# Nanobody variants against Rhodobacterales TsaB

The target was TsaB from Rhodobacterales, the tRNA (adenosine(37)-N6)-threonylcarbamoyltransferase complex dimerization subunit type 1.

Target sequence: MTLTLGFDSSAAHCAAALLKDGVVIARHSEDMSRGQAERLMPMLEELLAAQGVGWPDLTRIGVGTGPGNFTGIRIAVAAARGLALSLGIPALGVTTFEAIRMDAQGAAAVPAPQGLYHVEGQVGQIRTVAMETLNGATLPPEPAELAVRIARLASVKVPGARPAPLYLRPADAAPARDAPPTILT

Starting nanobody, numbered sequentially along the chain: QVQLQESGGGLVQPGSSLRLSCAASGFTFSEYEMHWVRQAPGKGPEWVSSIEAFFDFTNYATSVKGRFSISRDNPSKTLYLQMNSLRPEDSAVYYCARENPFSEYFGRDALDYRGQGTQVTVSS

The two are predicted to dock like this:
């Protein structure tokens, strides 16, 4: 028996889904502009309780790693890491791009600040573009469906490194350190 | 500029307790997983404990579990390590350290900054 909890707070929501032996048994989302840190864990507890299951019944954690609101991503990732350690189960990161591509071919796009979009055409090749250059890219599903897809992908991923936020640096360029490189032959 | 400053070390007898503090500045303290790492003379760094961002999940090395307690006070931007039942093998320089939020590795490999350290010496 497998029981996977998937969740995301990478945008203006908290969303979660519960997958039992490949079947979605619960999904839920709540829109919110702030307060994700206070709401996420209680919402997960309520989702589990409504299905008559407890934390020890989980076999995997799936968590959204963005891109998106950086603080929101870190809230979800911190919860996933803490739950994984305390329960002794793997946590798997799922990008919003991966979730989009479960049901769509072609480029995936996720809204970014200032009316921009992060677009992944080929896996690992991410550009930040304006809306007029989206060129038919698929946008994220609704938050509850996003959580479902996170749970489904996490249920089949190979466990390994702990989840981490997807890092995107479109414009910052300059390294902060002045230590020189050391290369001699 | 991230700054971490440890304090509270000292020379104590076996069985004693000490409480270490780490003052943090230059970043949003409440949003980072924080760690204690120690290093004895002639040895490599040893991870001791961590406390997660946002939710205060804690974890400990097996050598200190049940004796040490990590905590944080986010309003004062301070990390603590309560060390009870100290043993000679706990003697080390103790460092407060901040997570690298983008690292996929657990423990010390997930760290991007540390303080100057505070010496703890446990001797009979």
């Amino acid at each position: 028996m497998t029981l996977t909890l998937g969740f995301d707070s990478s945008a203006a929501h908290c969303a979660a889904a519960l997958l039992k032996d490949g079947v979605v048994i619960a999904r839920h989302s709540e829109d919110m502009s702030r307060g994700q840190a206070e709401r996420l864990m209680p919402m997960l507890e309520e989702l589990l309780a409504a299905q008559g299951v407890g934390w020890p019944d989980l076999t995997r954690i799936g968590v959204g790693t963005g891109p998106g609101n950086f603080t929101g991503i870190r809230i979800a990732v911190a919860a996933a890491r803490g739950l994984a350690l305390s329960l002794g189960i793997p946590a798997l990161g799922v990008t919003t791009f991966e979730a989009i591509r479960m049901d769509a071919q072609g480029a995936a796009a996720v809204p970014a600040p200032q009316g921009l979009y992060h677009v992944e055409g080929q896996v690992g090749q991410i550009r930040t573009v304006a809306m007029e250059t989206l060129n038919g890219a698929t946008l994220p599903p609704e938050p509850a469906e996003l959580a479902v897809r996170i749970a489904r992908l996490a249920s089949v991923k190979v466990p390994g490194a702990r989840p981490a936020p997807l890092y995107l640096r479109p414009a910052d360029a300059a390294p902060a350190r002045d230590a020189p490189p050391t290369i001699l032959t | 500029q991230v700054q971490l400053q440890e304090s509270g070390g000292g020379l104590v007898q076996p069985g004693s307790s000490l409480r270490l503090s780490c003052a943090a500045s230059g970043f949003t303290f409440s949003e980072y997983e924080m760690h204690w790492v120690r290093q004895a003379p002639g040895k490599g760094p040893e991870w001791v404990s961590s406390i997660e961002a946002f939710f205060d999940f804690t974890n400990y090395a097996t050598s200190v579990k049940g004796r040490f307690s990590i905590s944080r006070d986010n309003p004062s931007k301070t990390l603590y390590l309560q060390m009870n039942s100290l043993r000679p093998e706990d003697s080390a320089v103790y460092y407060c350290a901040r997570e690298n939020p983008f690292s996929e590795y657990f423990g010390r490999d997930a760290l991007d900054y540390r303080g100057q350290g505070t010496q703890v010496t446990v001797s009979s």

All structures and binding effects here were computed, not measured.

1. With leucine in place of Phe55, the binder likely ranked far below its parent, the starting design. This CDR2 ring had rested against the target's helical residues Met41, Ile75, Ala78 and Ala79, and the variant had no reliable bound pose. Leucine is also hydrophobic, so the patch probably needed the ring's size and flat shape.

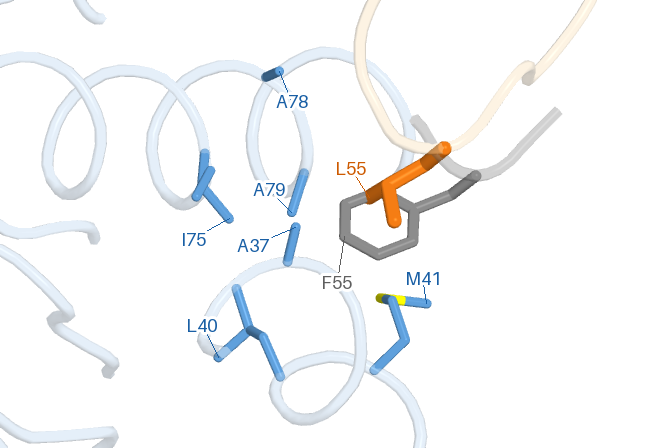
Leucine (orange) in place of Phe55 (gray), with target residues including Met41, Ile75 and Ala78 in blue. Dashes in these pictures mark polar contacts in a single prediction; only those that persist from model to model count as bonds in the text.

2. With alanine in place of Glu99, glutamate in place of Ser103 and tryptophan in place of Ala110, predicted binding was about level with the parent, which was retained. The pose shifted, and position 99 lost its salt bridges to target Arg74 and Arg81. Glu103 formed one with target Arg162, possibly compensating, while Trp110 found no lasting contact.

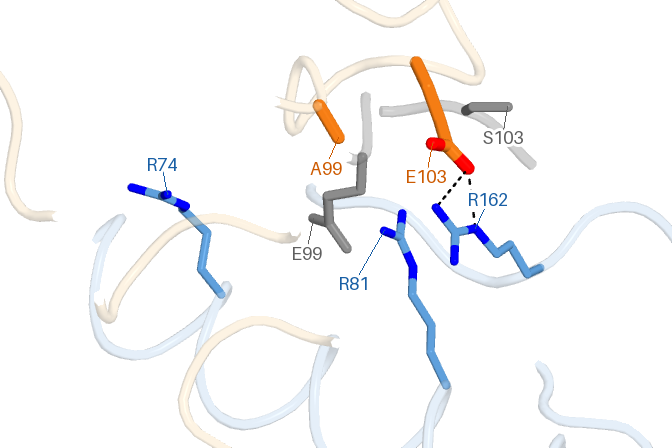
Glutamate in place of Ser103 and alanine in place of Glu99, with target Arg74, Arg81 and Arg162.

3. For glutamate in place of Tyr105 and proline in place of Phe106, computed affinity came out ahead, and both mutations were carried forward. The two CDR3 rings had only grazed target Arg162, as Pro106 still did. In a shifted pose, that arginine gained backbone hydrogen bonds from binder Glu105 and Ser103, and swapped its salt bridge from binder Glu33 to Glu99. The loop may have fitted it better, though neither mutation was tested alone.

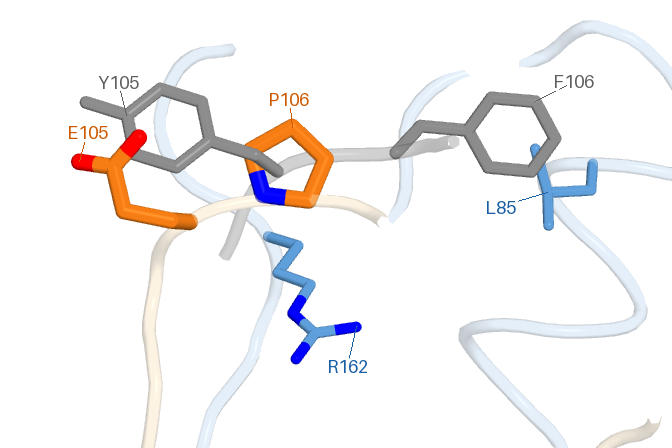
Glutamate in place of Tyr105 and proline in place of Phe106, with target Leu85 and Arg162.

4. With aspartate in place of both Phe102 and Glu104, the modelled interaction was greatly weakened, leaving no dependable pose. Phe102 had nestled against target Phe70, Pro165 and Tyr167, and Glu104 against target Ala161. Short carboxylates probably covered those largely nonpolar surfaces poorly.

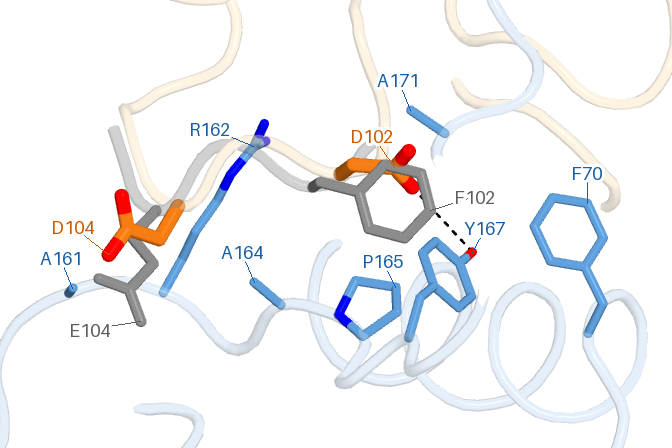
Aspartate in place of Phe102 and Glu104, with target Phe70, Ala161, Pro165 and Tyr167.

5. Aspartate in place of Phe54, tryptophan in place of Glu105 and aspartate in place of Gly107 were together a large predicted loss for binding. Phe54 had covered target Arg74, Ile75 and Ala78, Glu105 had hydrogen-bonded to target Arg162 through its backbone, and Gly107 had no regular partner. The variant could not be placed with confidence, and lost aromatic packing was only one plausible cause.

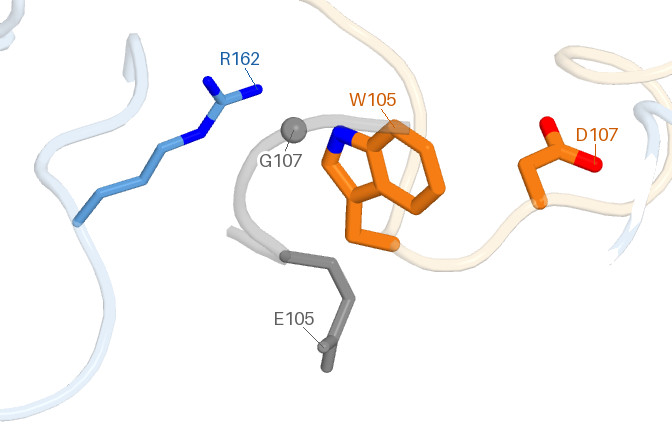
Tryptophan in place of Glu105 and aspartate in place of Gly107, overlaid on the parent's pose with target Arg162.

6. For tryptophan in place of Phe54 and glutamate in place of Pro101, the computed verdict was detrimental. In a shifted pose, Trp54 kept the old contacts and added target Ala37. Glu101 merely brushed target Tyr167, giving up proline's packing against target Arg74 and backbone hydrogen bond to Arg81. That made position 101 the likelier cause, without isolating it.

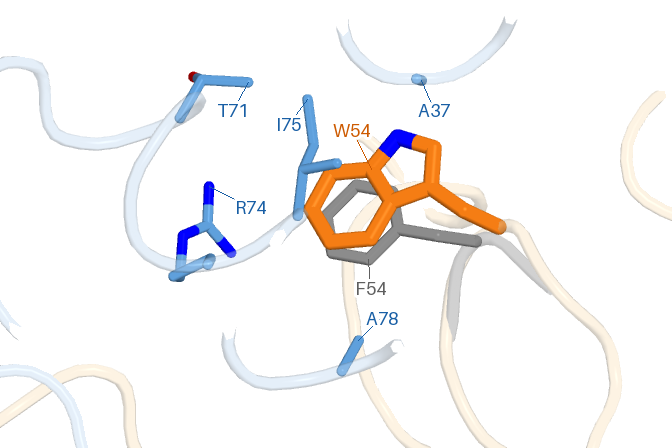
Tryptophan in place of Phe54, with target Ala37, Arg74, Ile75 and Ala78.

7. With leucine in place of Arg108, the binder likely ranked above the parent, and it became the new parent. Neither side chain touched the target consistently, so the contacts did not explain the gain. Shedding a positive charge may have eased the approach to an arginine-rich site.

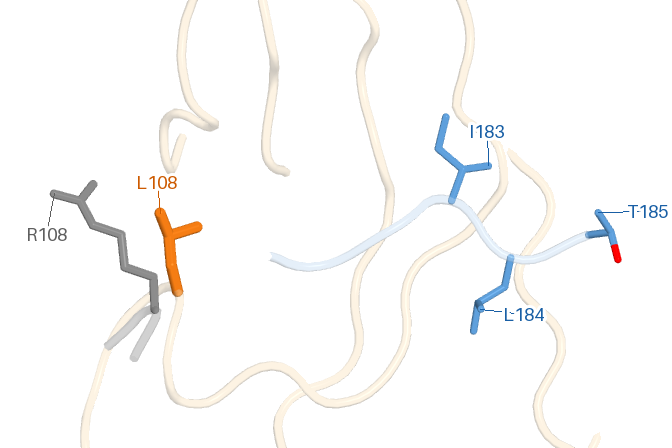
Leucine in place of Arg108, with target Ile183, Leu184 and Thr185.

8. With valine in place of both Phe54 and Phe102, plus tyrosine in place of Glu99, predicted binding showed a large loss relative to the parent. No convincing pose emerged. Valine probably lacked the reach of the rings that had met target Ile75 and Phe70, and neutral tyrosine could not reproduce Glu99's salt bridges to target Arg81 and Arg162.

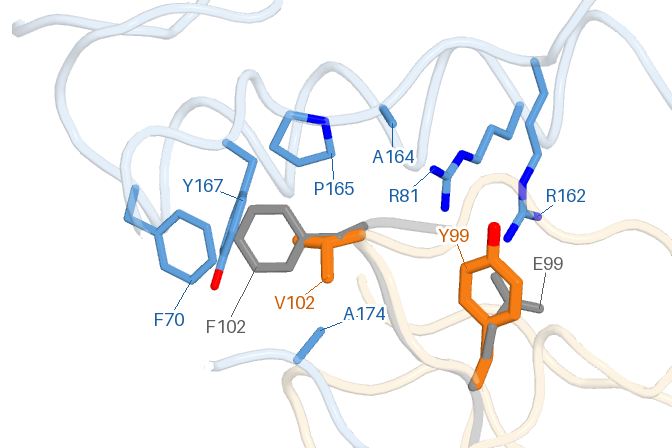
Valine in place of Phe102 and tyrosine in place of Glu99, overlaid on the parent's pose with target Phe70, Arg81 and Arg162.

9. For valine in place of Asn100 and tryptophan in place of Glu104, computed affinity came out far behind, with no trustworthy pose. Asn100 had only skimmed target Arg162, but Glu104 had shared a main-chain hydrogen bond with it and leaned on target Ala161. The branched and bulky replacements may have distorted this stretch of CDR3.

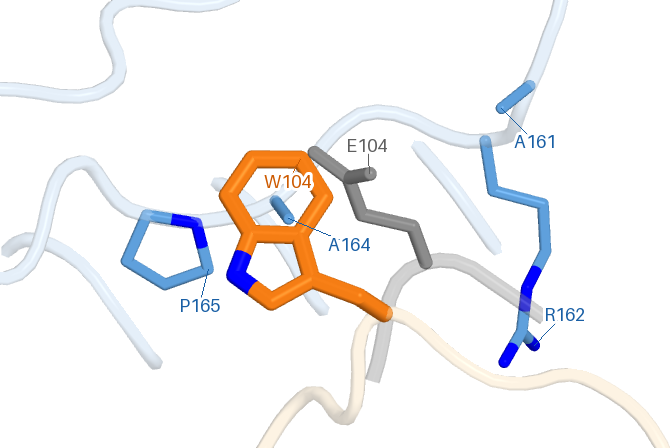
Tryptophan in place of Glu104, with target Ala161, Arg162, Ala164 and Pro165.

10. With lysine in place of Phe57 and threonine in place of Ala110, the modelled interaction was sharply weakened and the pose became uncertain. Ala110 had hardly reached target Arg162, whereas Phe57 had lain across target Gly82 and Leu83. Glycine leaves room on a helix for a flat ring, which a flexible, charged lysine probably filled poorly.

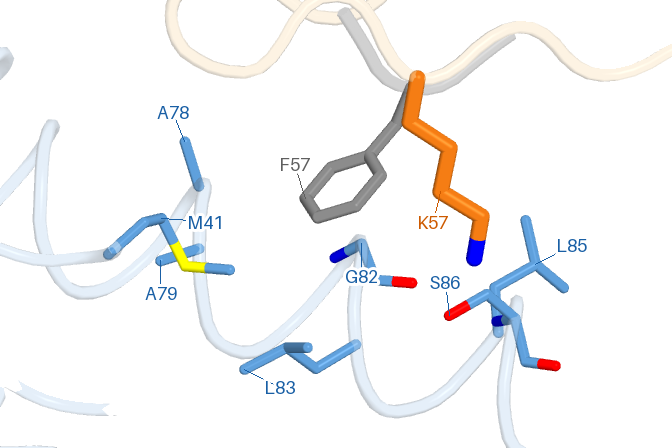
Lysine in place of Phe57, overlaid on the parent's pose with target Gly82, Leu83 and Ser86.

11. Serine in place of Glu104 was a predicted loss for binding. Packing against target Ala161 and the main-chain hydrogen bond with target Arg162 gave way to glancing contacts. Serine has the same backbone groups, so the longer glutamate side chain may have helped hold them in position.

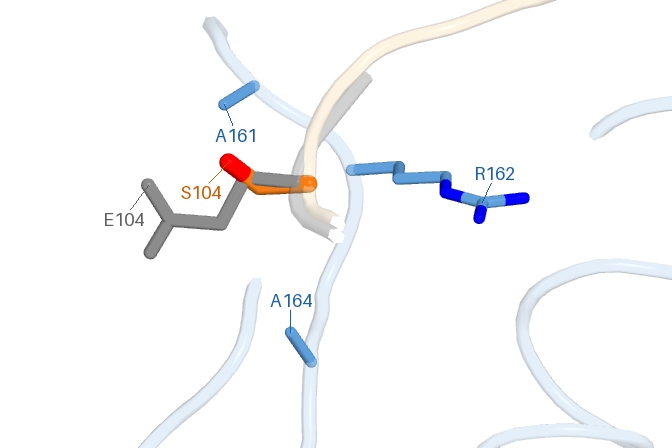
Serine in place of Glu104, with target Ala161, Arg162 and Ala164.

12. For aspartate in place of Phe102 alone, the computed verdict was strongly detrimental. Asp102 touched and hydrogen-bonded to target Tyr167 but lost target Phe70 and Pro165. New contacts from binder Gln39 and Pro45 to target Leu184 and Ile183, respectively, apparently could not replace the ring's packing.

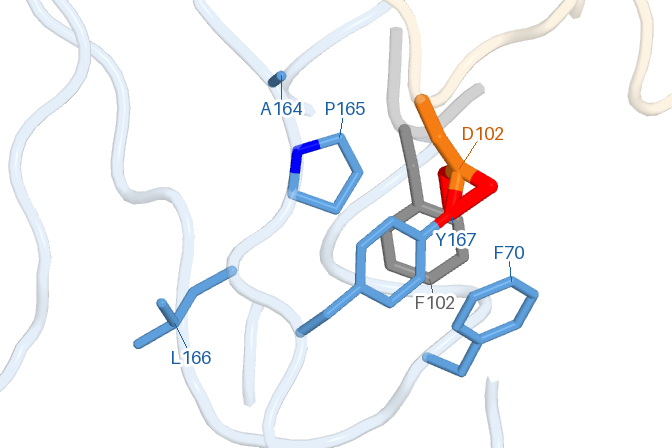
Aspartate in place of Phe102, with target Phe70, Pro165 and Tyr167.

13. With arginine in place of Phe54, the binder likely ranked far below the parent, and no clear pose was found. The ring had sat against target Arg74, Ile75 and Ala78. A positive charge there was probably both repelled by the target's arginine and costly to bury against its nonpolar neighbors.

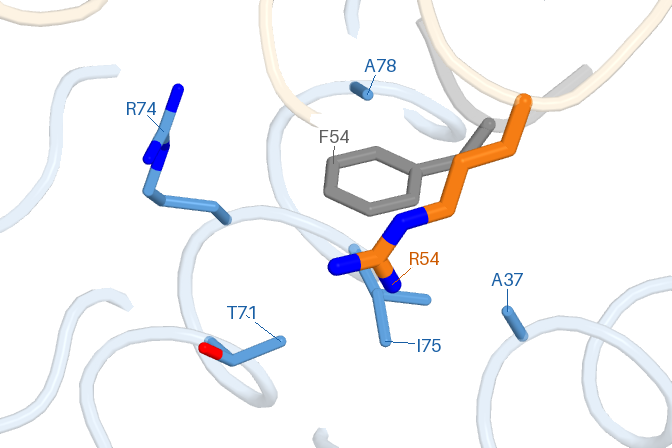
Arginine in place of Phe54, overlaid on the parent's pose with target Arg74, Ile75 and Ala78.

14. With asparagine in place of both Glu52 and Glu104, plus aspartate in place of Phe102, predicted binding showed a gain, and all three were carried forward. Asn52 hydrogen-bonded to the backbone of target Ala78, which glutamate had simply rested against. Asp102 again lost target Phe70 and Pro165 and bonded to Tyr167, but this time added a salt bridge to target Arg74. That arginine lost its bonds to binder Glu31 and traded packing with binder Tyr32 for a hydrogen bond. Asn104 kept only the contact with target Ala161. Since Asp102 alone had fared badly, the gain probably depended on at least one accompanying mutation.

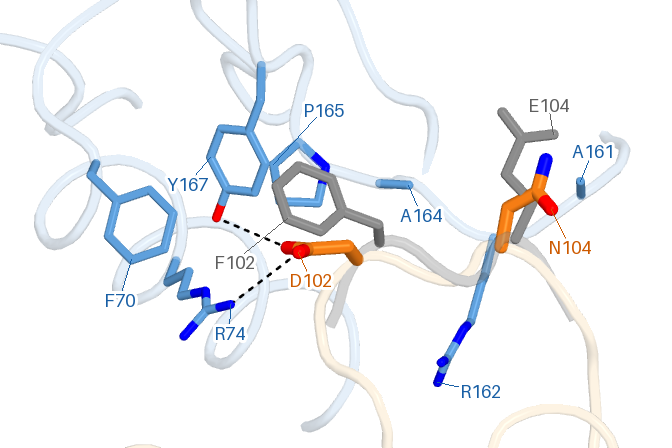
Aspartate in place of Phe102 and asparagine in place of Glu104, with target Arg74, Ala161 and Tyr167.

15. For tryptophan in place of Phe55, methionine in place of Phe57 and serine in place of Asn104, computed affinity came out far behind. Trp55 added target Leu40 and a hydrogen bond to the target's Ala37 backbone, but Met57 lost target Leu83 and Ser104 made only faint contacts. The pose moved, and binder Tyr32 and Phe54 lost their hold on target Arg74. Extra contacts at one position apparently did not offset disruption elsewhere.

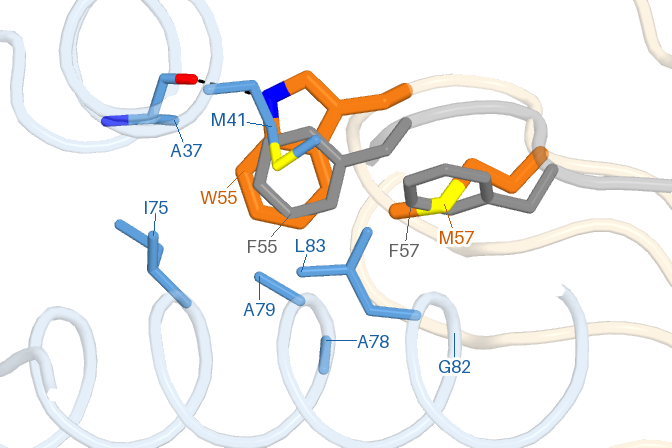
Tryptophan in place of Phe55 and methionine in place of Phe57, with target Ala37, Met41, Gly82 and Leu83.

16. With phenylalanine in place of Asp102 and glutamate in place of Asn104, the modelled interaction was strengthened, and both reversions were kept. As the pose shifted, Phe102 regained target Phe70 and Pro165, Glu104 its main-chain bond with target Arg162, and binder Glu31 its bonds to target Arg74. Only Asn52 now separated this design from that of trial 7, which pointed to it as the useful mutation in trial 14.

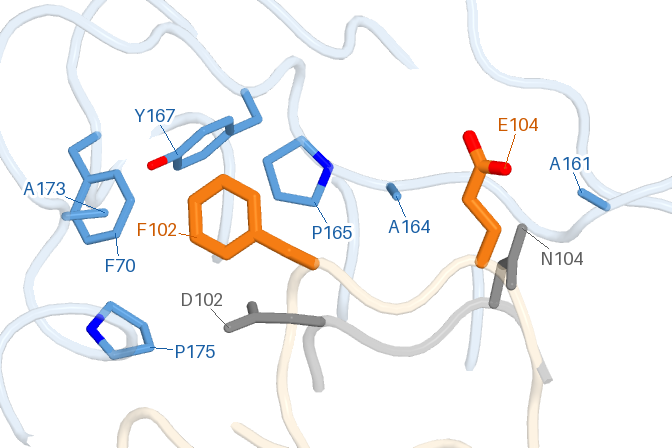
Phenylalanine in place of Asp102 and glutamate in place of Asn104, with target Phe70, Ala161, Pro165 and Tyr167.

17. Tyrosine in place of Phe102 was predicted to be roughly binding-neutral, so the parent stayed. The new ring met the same target residues, Phe70, Pro165 and Tyr167, while binder Asn59 picked up target Leu85. The aromatic surface seemed to be what counted, with the hydroxyl tolerated.

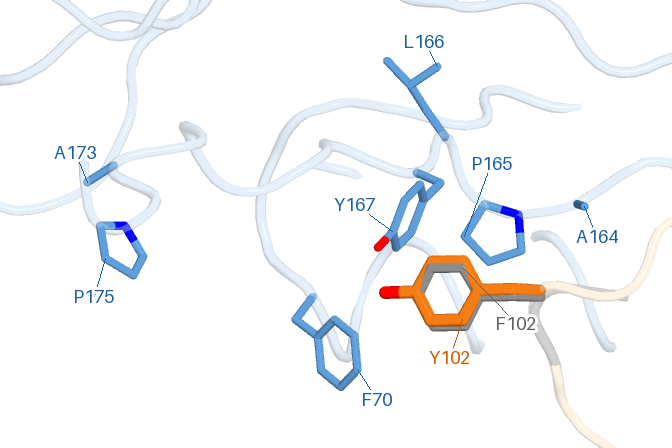
Tyrosine in place of Phe102, with target Phe70, Pro165 and Tyr167.

18. For phenylalanine in place of both Glu31 and Tyr113, plus tyrosine in place of Glu99, the computed verdict was strongly detrimental, with no settled pose. Tyr113 had made no persistent contact, but Glu31 had paired with target Arg74, and Glu99 with target Arg81 and Arg162. Removing both acids probably left those charges poorly balanced.

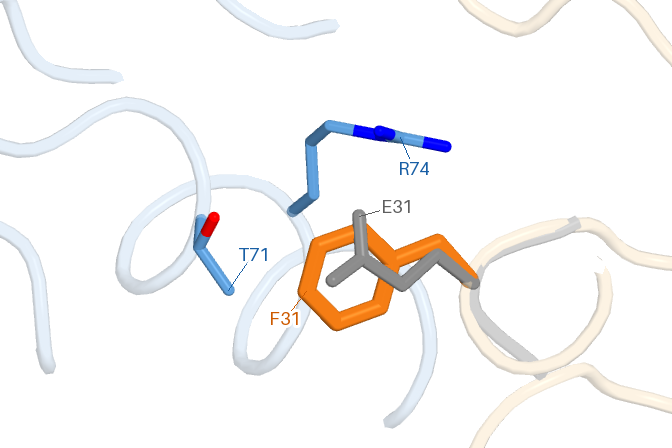
Phenylalanine in place of Glu31, overlaid on the parent's pose with target Thr71 and Arg74.

The best design overall came from trial 16. It differed from the start by carrying Asn52, Glu105, Pro106 and Leu108, and was predicted to bind far better, with a confidently modelled interface.

Final sequence: QVQLQESGGGLVQPGSSLRLSCAASGFTFSEYEMHWVRQAPGKGPEWVSSINAFFDFTNYATSVKGRFSISRDNPSKTLYLQMNSLRPEDSAVYYCARENPFSEEPGLDALDYRGQGTQVTVSS

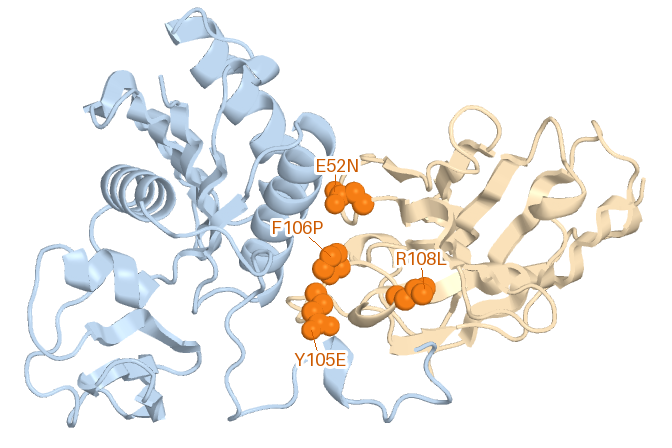
The final complex, with the target pale blue, the binder pale orange and side chains that differ from the start as orange spheres.

Against the target's helices, the predictions favored phenylalanines at binder positions 54, 55 and 57, plus a small amide at 52 to hydrogen-bond with the backbone of target Ala78. Binder position 102 did best with phenylalanine or tyrosine against target Phe70, Pro165 and Tyr167.

Around target Arg74, Arg81 and Arg162, they favored acids at binder positions 31 and 99, although Glu99 was dispensable in one variant carrying Glu103. They also favored a CDR3 shaped for backbone hydrogen bonds through Pro101, Ser103, Glu104 and Glu105, and leucine over arginine at 108. The changes to avoid were shrinking or charging the contacting phenylalanines, shortening Glu104, and probably removing acids or adding positive charge near the target's arginines.